The target is bile acid 7-dehydroxylase 1/3, from Pseudomonadota.

Target sequence: MNFQIEGRVAVVTGGSSGIGFETLRLLLAEGARVAFCGRNQDKLDAALAQLREAFPQAEIVAARCDVLDAAQVAQFAAEVTQRFGGVDMLINNAGQGFVADFEQTPREALAA

Starting nanobody, numbered sequentially along the chain: QVQLVESGGGLVQAGGSLRLSCAASGNGPYSIYAGWYRQTPGSQRELVATIRSAGSSSAGNTNYVDSVKGRFTISGDNAKNTVYLQMSSLKPEDTAVYYCNLDLRSSSTGVTTYYWGQGTQVTVSS

Every structure and binding effect here is computed rather than measured.

## Candidate 1

We want a binder at least as good as the starting design. Does Y114L with Y115F clear that bar? No, it is predicted to fall short. In the binder's CDR3, Tyr114 hydrogen-bonds to target Glu59 and rests against Ile60 and Phe84. Leucine, lacking the ring and hydroxyl, trades these for other contacts, while Phe115 loses a faint touch on target Arg83.

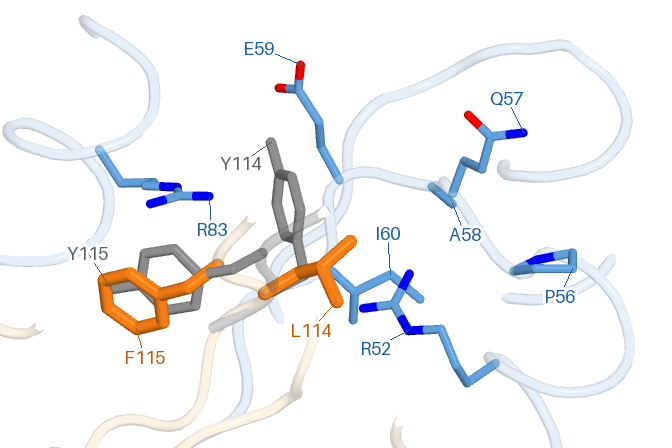
Y114L and Y115F near target Glu59, Ile60 and Arg83, with old side chains gray, new ones orange and target residues blue. Here and below, any dashes link polar atoms that lie close in one sampled model; a bond that most other predictions lack is treated as absent in the text.

## Candidate 2

Is R52H with T112V favourable or unfavourable for binding? Unfavourable, by prediction. In CDR2, histidine replaces a salt bridge to target Glu53 with a hydrogen bond. In CDR3, Val112 keeps the backbone pairing with target Ala62. Either mutation could be responsible.

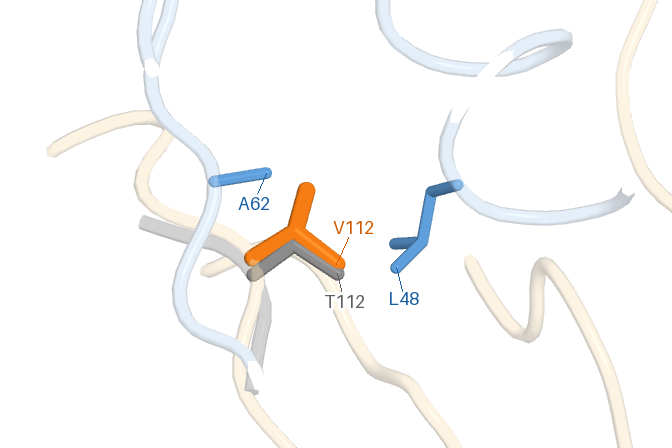
T112V beside target Leu48 and Ala62.

## Candidate 3

What happens to binding with Y33V and S108R? It is predicted to rise, and this candidate becomes the current lead. In CDR1, the smaller Val33 still meets target Ala49 and Arg52 but no longer Glu53. Binder position 108 has no lasting contact before or after, while framework Leu47 now reaches target Pro56. The binder may seat better, though neither mutation is tested alone.

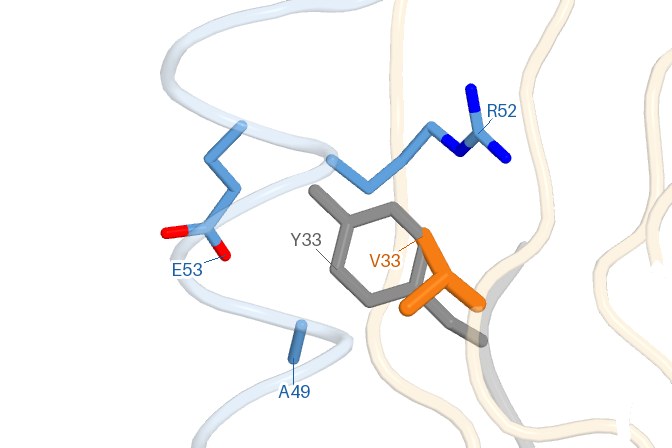
Y33V beside target Ala49, Arg52 and Glu53.

## Candidate 4

Does R105T with Y114F at least match the current lead? No, predicted binding is far worse. No reliable pose emerges, so we reason from the old contacts. CDR3's Arg105 forms a salt bridge with target Asp45, and binder Tyr114 hydrogen-bonds to target Glu59 and Arg83. Losing both the charge and the hydroxyl may explain the drop.

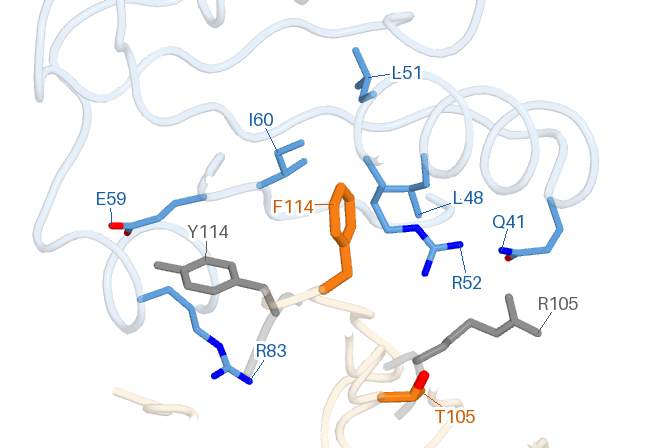
Y114F and R105T with target Gln41, Glu59 and Arg83.

## Candidate 5

Do R52D and Y114D help or hurt binding? They are predicted to hurt badly, leaving the pose uncertain. Binder Arg52 faces target Glu53 in the current lead, and Tyr114 faces target Glu59, so each new aspartate could meet a like charge.

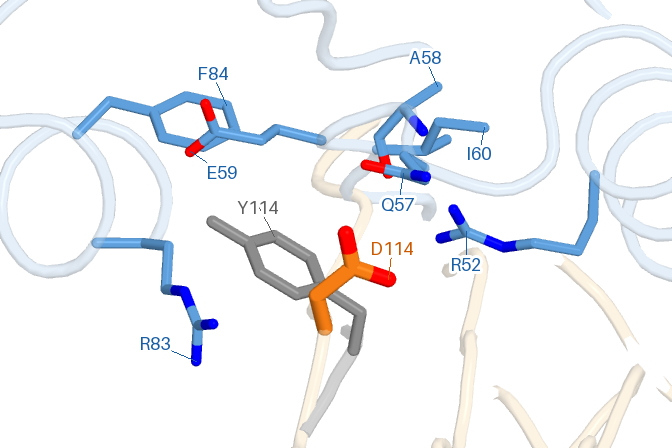
Y114D laid onto the earlier pose, near target Glu59, Arg83 and Phe84.

## Candidate 6

Where does binding go with R52N and D103Y? It is expected to stay about level, so the current lead stands. Binder Asn52 gives up the salt bridge to target Glu53, and CDR3's Tyr103 gives up the one to target Arg52. The tyrosine instead lies against target Leu48, Arg52 and Ile60 and hydrogen-bonds to the backbone of Ala58 and Ile60, which may compensate.

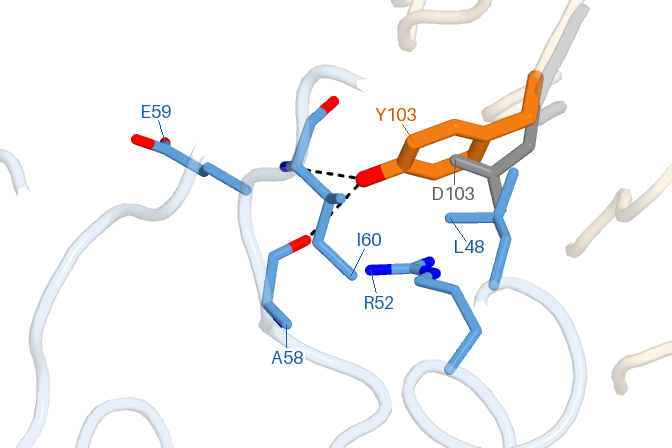
D103Y among target Leu48, Arg52, Ala58 and Ile60.

## Candidate 7

Can V111I with Y114D keep up with the current lead? No, it is predicted to fall far behind, with no dependable pose. Isoleucine only slightly enlarges the CDR3 side chain touching target Glu79. The likelier cause is aspartate removing the ring that lies against target Arg83 and Phe84.

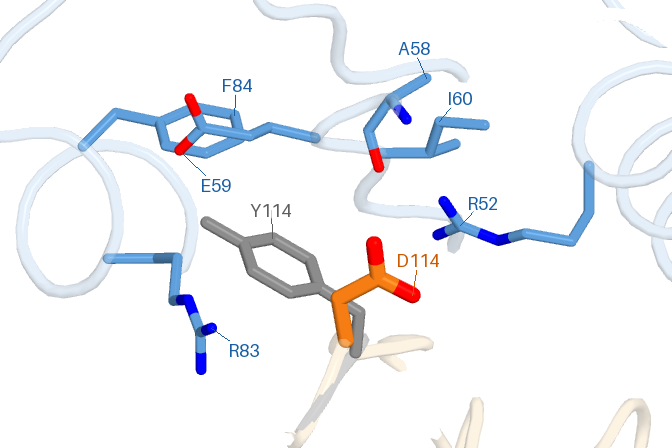
Y114D on the earlier pose, beside target Glu59, Arg83 and Phe84.

## Candidate 8

Is V33N with Y115D favourable or unfavourable? Neither; it looks neutral in the prediction and is not kept. Binder Asp115 gains a salt bridge to target Arg83 but sits near the negative Glu59, so the effects may cancel. Binder Asn33 loses touch with target Arg52, and the pose shifts.

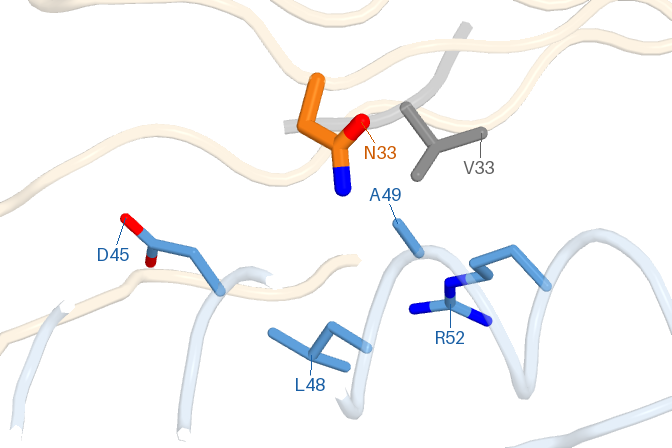
V33N near target Ala49 and Arg52.

## Candidate 9

What do R105Y and T113G do to binding? The prediction drops sharply and gives no trustworthy pose. Tyrosine cannot reproduce binder Arg105's charge pairing with target Asp45. Binder Thr113 only grazes the target, but glycine there may loosen CDR3.

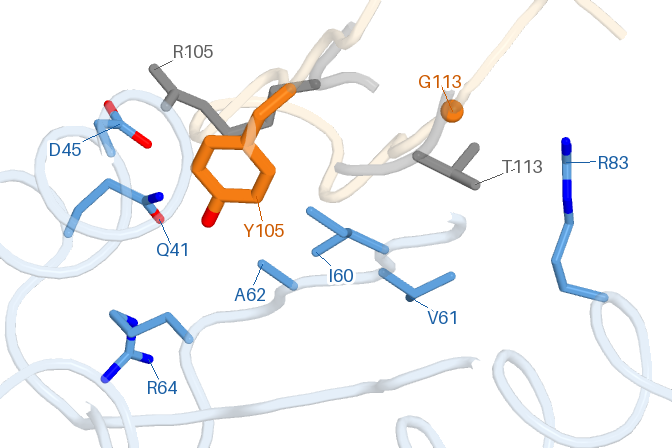
R105Y and T113G on the earlier pose, near target Asp45, Val61 and Arg83.

## Candidate 10

Is D103E with Y115Q as good as the current lead? No, it is computed to be much worse, with its placement unresolved. Glutamate keeps the charge that pairs with target Arg52, and binder Tyr115 only brushes target Arg83. The contacts do not explain so large a loss.

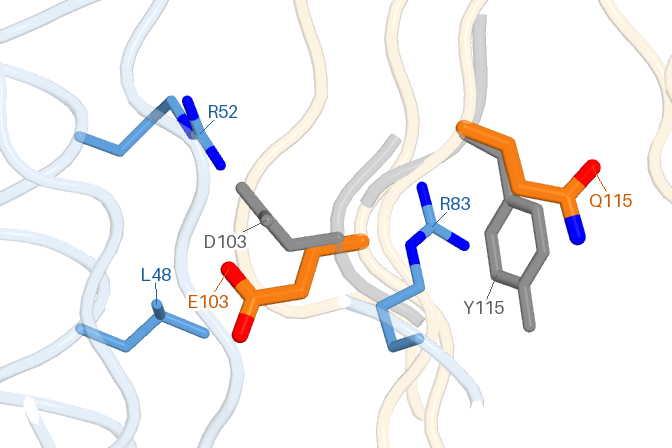
D103E and Y115Q on the earlier pose, with target Leu48, Arg52 and Arg83.

## Candidate 11

Are R105F and Y115F good or bad for binding? Very bad, as modelled. Binder Phe115 skims target Arg83 just as tyrosine does, but Phe105 loses the salt bridge to target Asp45 and scarcely reaches Gln41. Binder Arg52's bridge to target Glu53 also disappears. An aromatic ring seems a poor substitute for charge at 105.

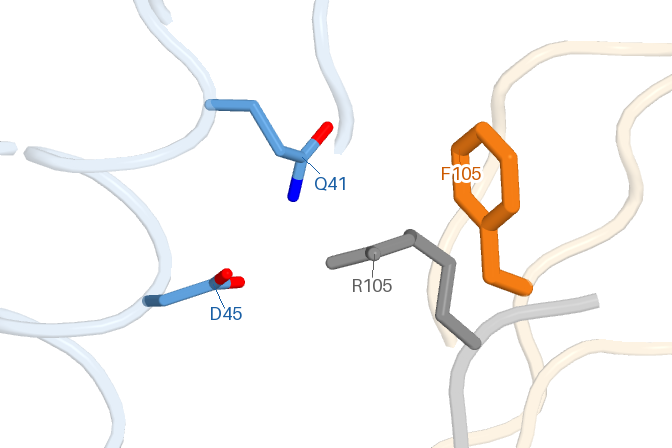
R105F beside target Gln41 and Asp45.

## Candidate 12

How does binding respond to I32N and R52L? It is predicted to fall steeply. In CDR1, polar Asn32 loses isoleucine's hydrophobic contact with target Leu48. Binder Leu52 leaves target Ala49 and Glu53 for Asp45, whose charge it cannot complement. Both changes may contribute.

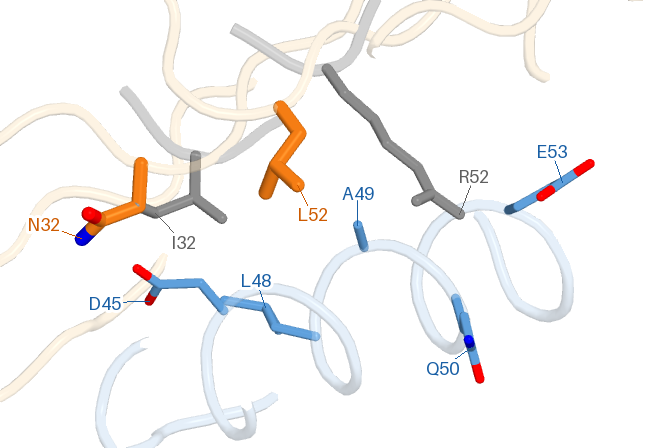
R52L and I32N near target Asp45, Leu48, Ala49 and Glu53.

## Candidate 13

Does G110W with Y114D meet the current lead's standard? No, the prediction misses widely and yields no credible pose. CDR3's Gly110 lies just by target Ala62 and Ala63, where tryptophan may not fit, and aspartate again removes the binder's Tyr114 ring.

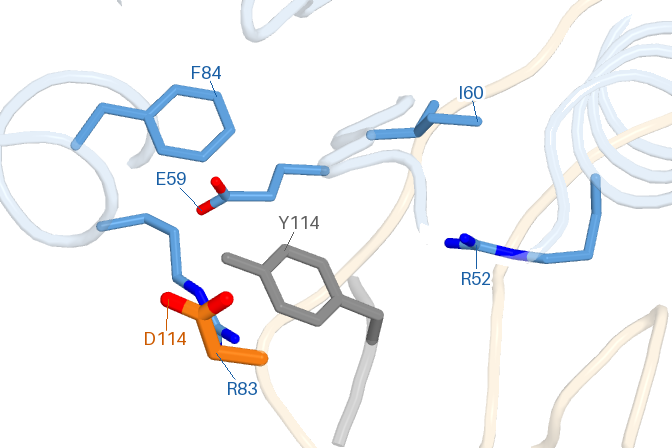
Y114D overlaid on the earlier pose, with target Glu59, Arg83 and Phe84.

## Candidate 14

Is D103S with R105I favourable or unfavourable? Strongly unfavourable in the prediction, with no settled pose. These mutations remove the CDR3 charges that pair with target Arg52 and Asp45. Candidate 6 tolerates losing the first bridge, which points toward binder position 105, although serine also lacks tyrosine's compensating bulk.

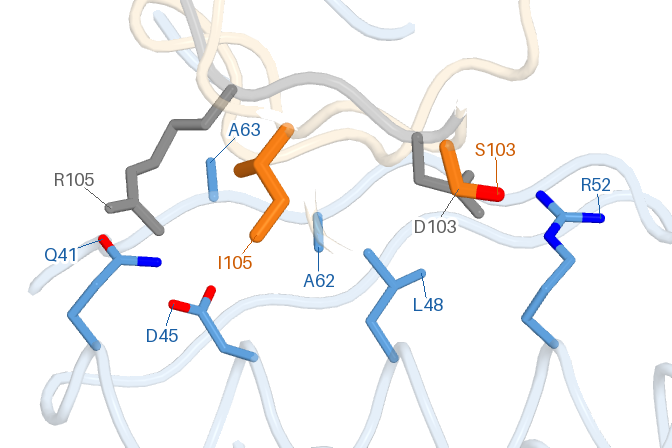
R105I and D103S on the earlier pose, near target Asp45, Leu48 and Arg52.

## Candidate 15

What happens with R105Q and T113D? Predicted binding goes down a long way. Binder Asp113 gains a salt bridge to target Arg83, but binder Tyr114 loses its packing and backbone hydrogen bond there. Neutral Gln105 forfeits the bridge to target Asp45, and binder Arg52 loses its own to target Glu53. The new pairing apparently cannot repay these losses.

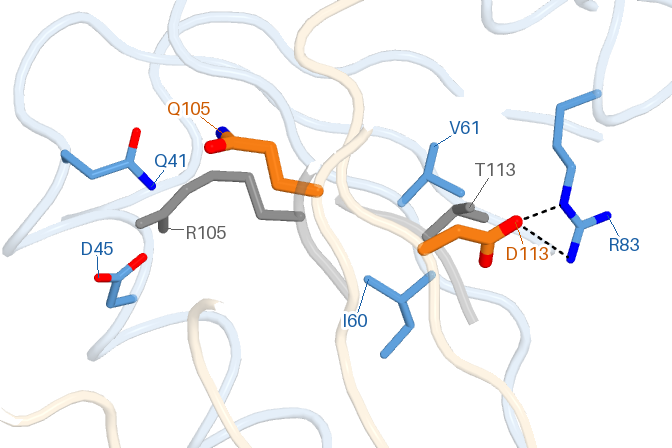
T113D and R105Q with target Gln41, Asp45 and Arg83.

## Candidate 16

Does Y30R with R52N at least equal the current lead? Yes, it is predicted to surpass it, and both mutations carry forward. Binder Asn52 keeps contact with target Ala49 without the Glu53 salt bridge, and CDR2's Ala54 now meets target Asp45. CDR1 position 30 makes no stable contact either way. A closer CDR2 fit or longer-range attraction may help, but the contacts leave the cause open.

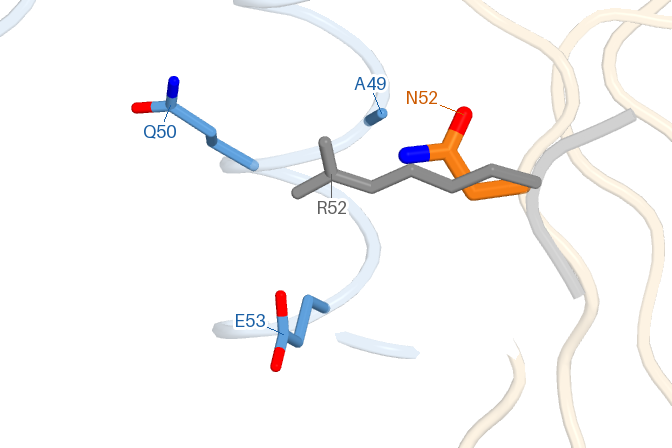
R52N beside target Ala49, Gln50 and Glu53.

## Candidate 17

Do T113L and Y114D work for or against binding? Heavily against, by prediction, and the pose is undetermined. Binder Thr113 makes only glancing contacts, so suspicion falls again on replacing Tyr114 with an acid beside target Glu59.

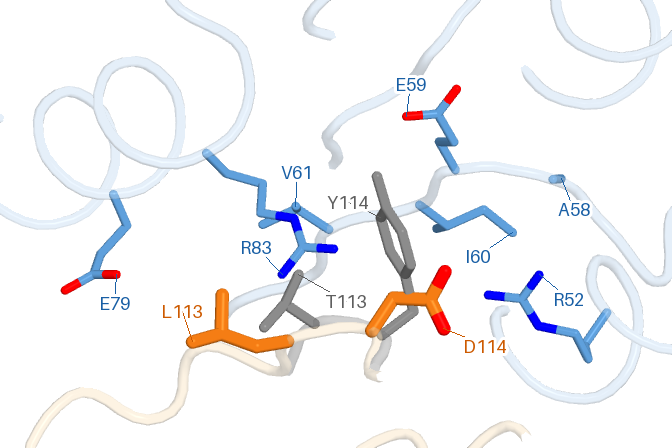
Y114D and T113L on the earlier pose, near target Glu59, Val61 and Arg83.

## What does this target want?

The best design overall is candidate 16, which carries Y30R, Y33V, R52N and S108R and is predicted to bind better than the start, with a confidently modelled interface.

Final sequence: QVQLVESGGGLVQAGGSLRLSCAASGNGPRSIVAGWYRQTPGSQRELVATINSAGSSSAGNTNYVDSVKGRFTISGDNAKNTVYLQMSSLKPEDTAVYYCNLDLRSSRTGVTTYYWGQGTQVTVSS

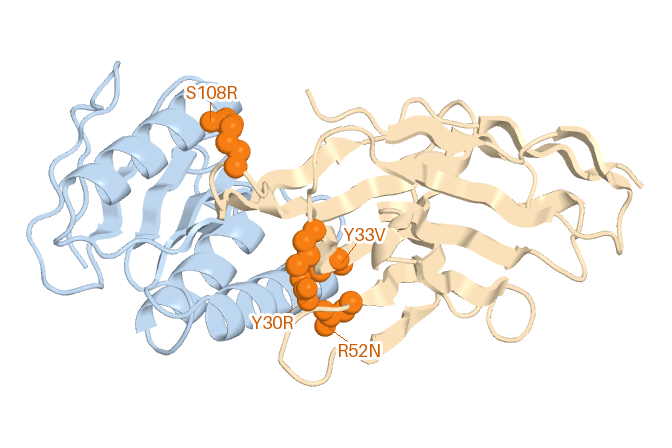
The final complex, with the target pale blue, the binder pale orange and side chains that differ from the start as orange spheres.

The predictions favour keeping two CDR3 residues: a positive Arg105 for target Asp45, and Tyr114, whose ring and hydrogen bonds engage the target's Glu59, Arg83 and Phe84 patch. Every candidate replacing either fares worse, though always alongside another mutation. Between them, binder Val111 touches target Glu79, and Thr112 pairs its backbone with target Ala62. Binder Asp103 complements target Arg52, with tyrosine a plausible alternative.

Along the target helix bearing Leu48 and Ala49, the favoured binder offers hydrophobic Ile32, compact Val33 and polar Asn52, and needs no salt bridge to target Glu53. Framework Tyr37 and Arg45 hold the target's Pro56 and Gln57 loop.

The predictions argue against uncharged residues at binder position 105, aspartate at 114, and adding a salt bridge at the expense of these established contacts.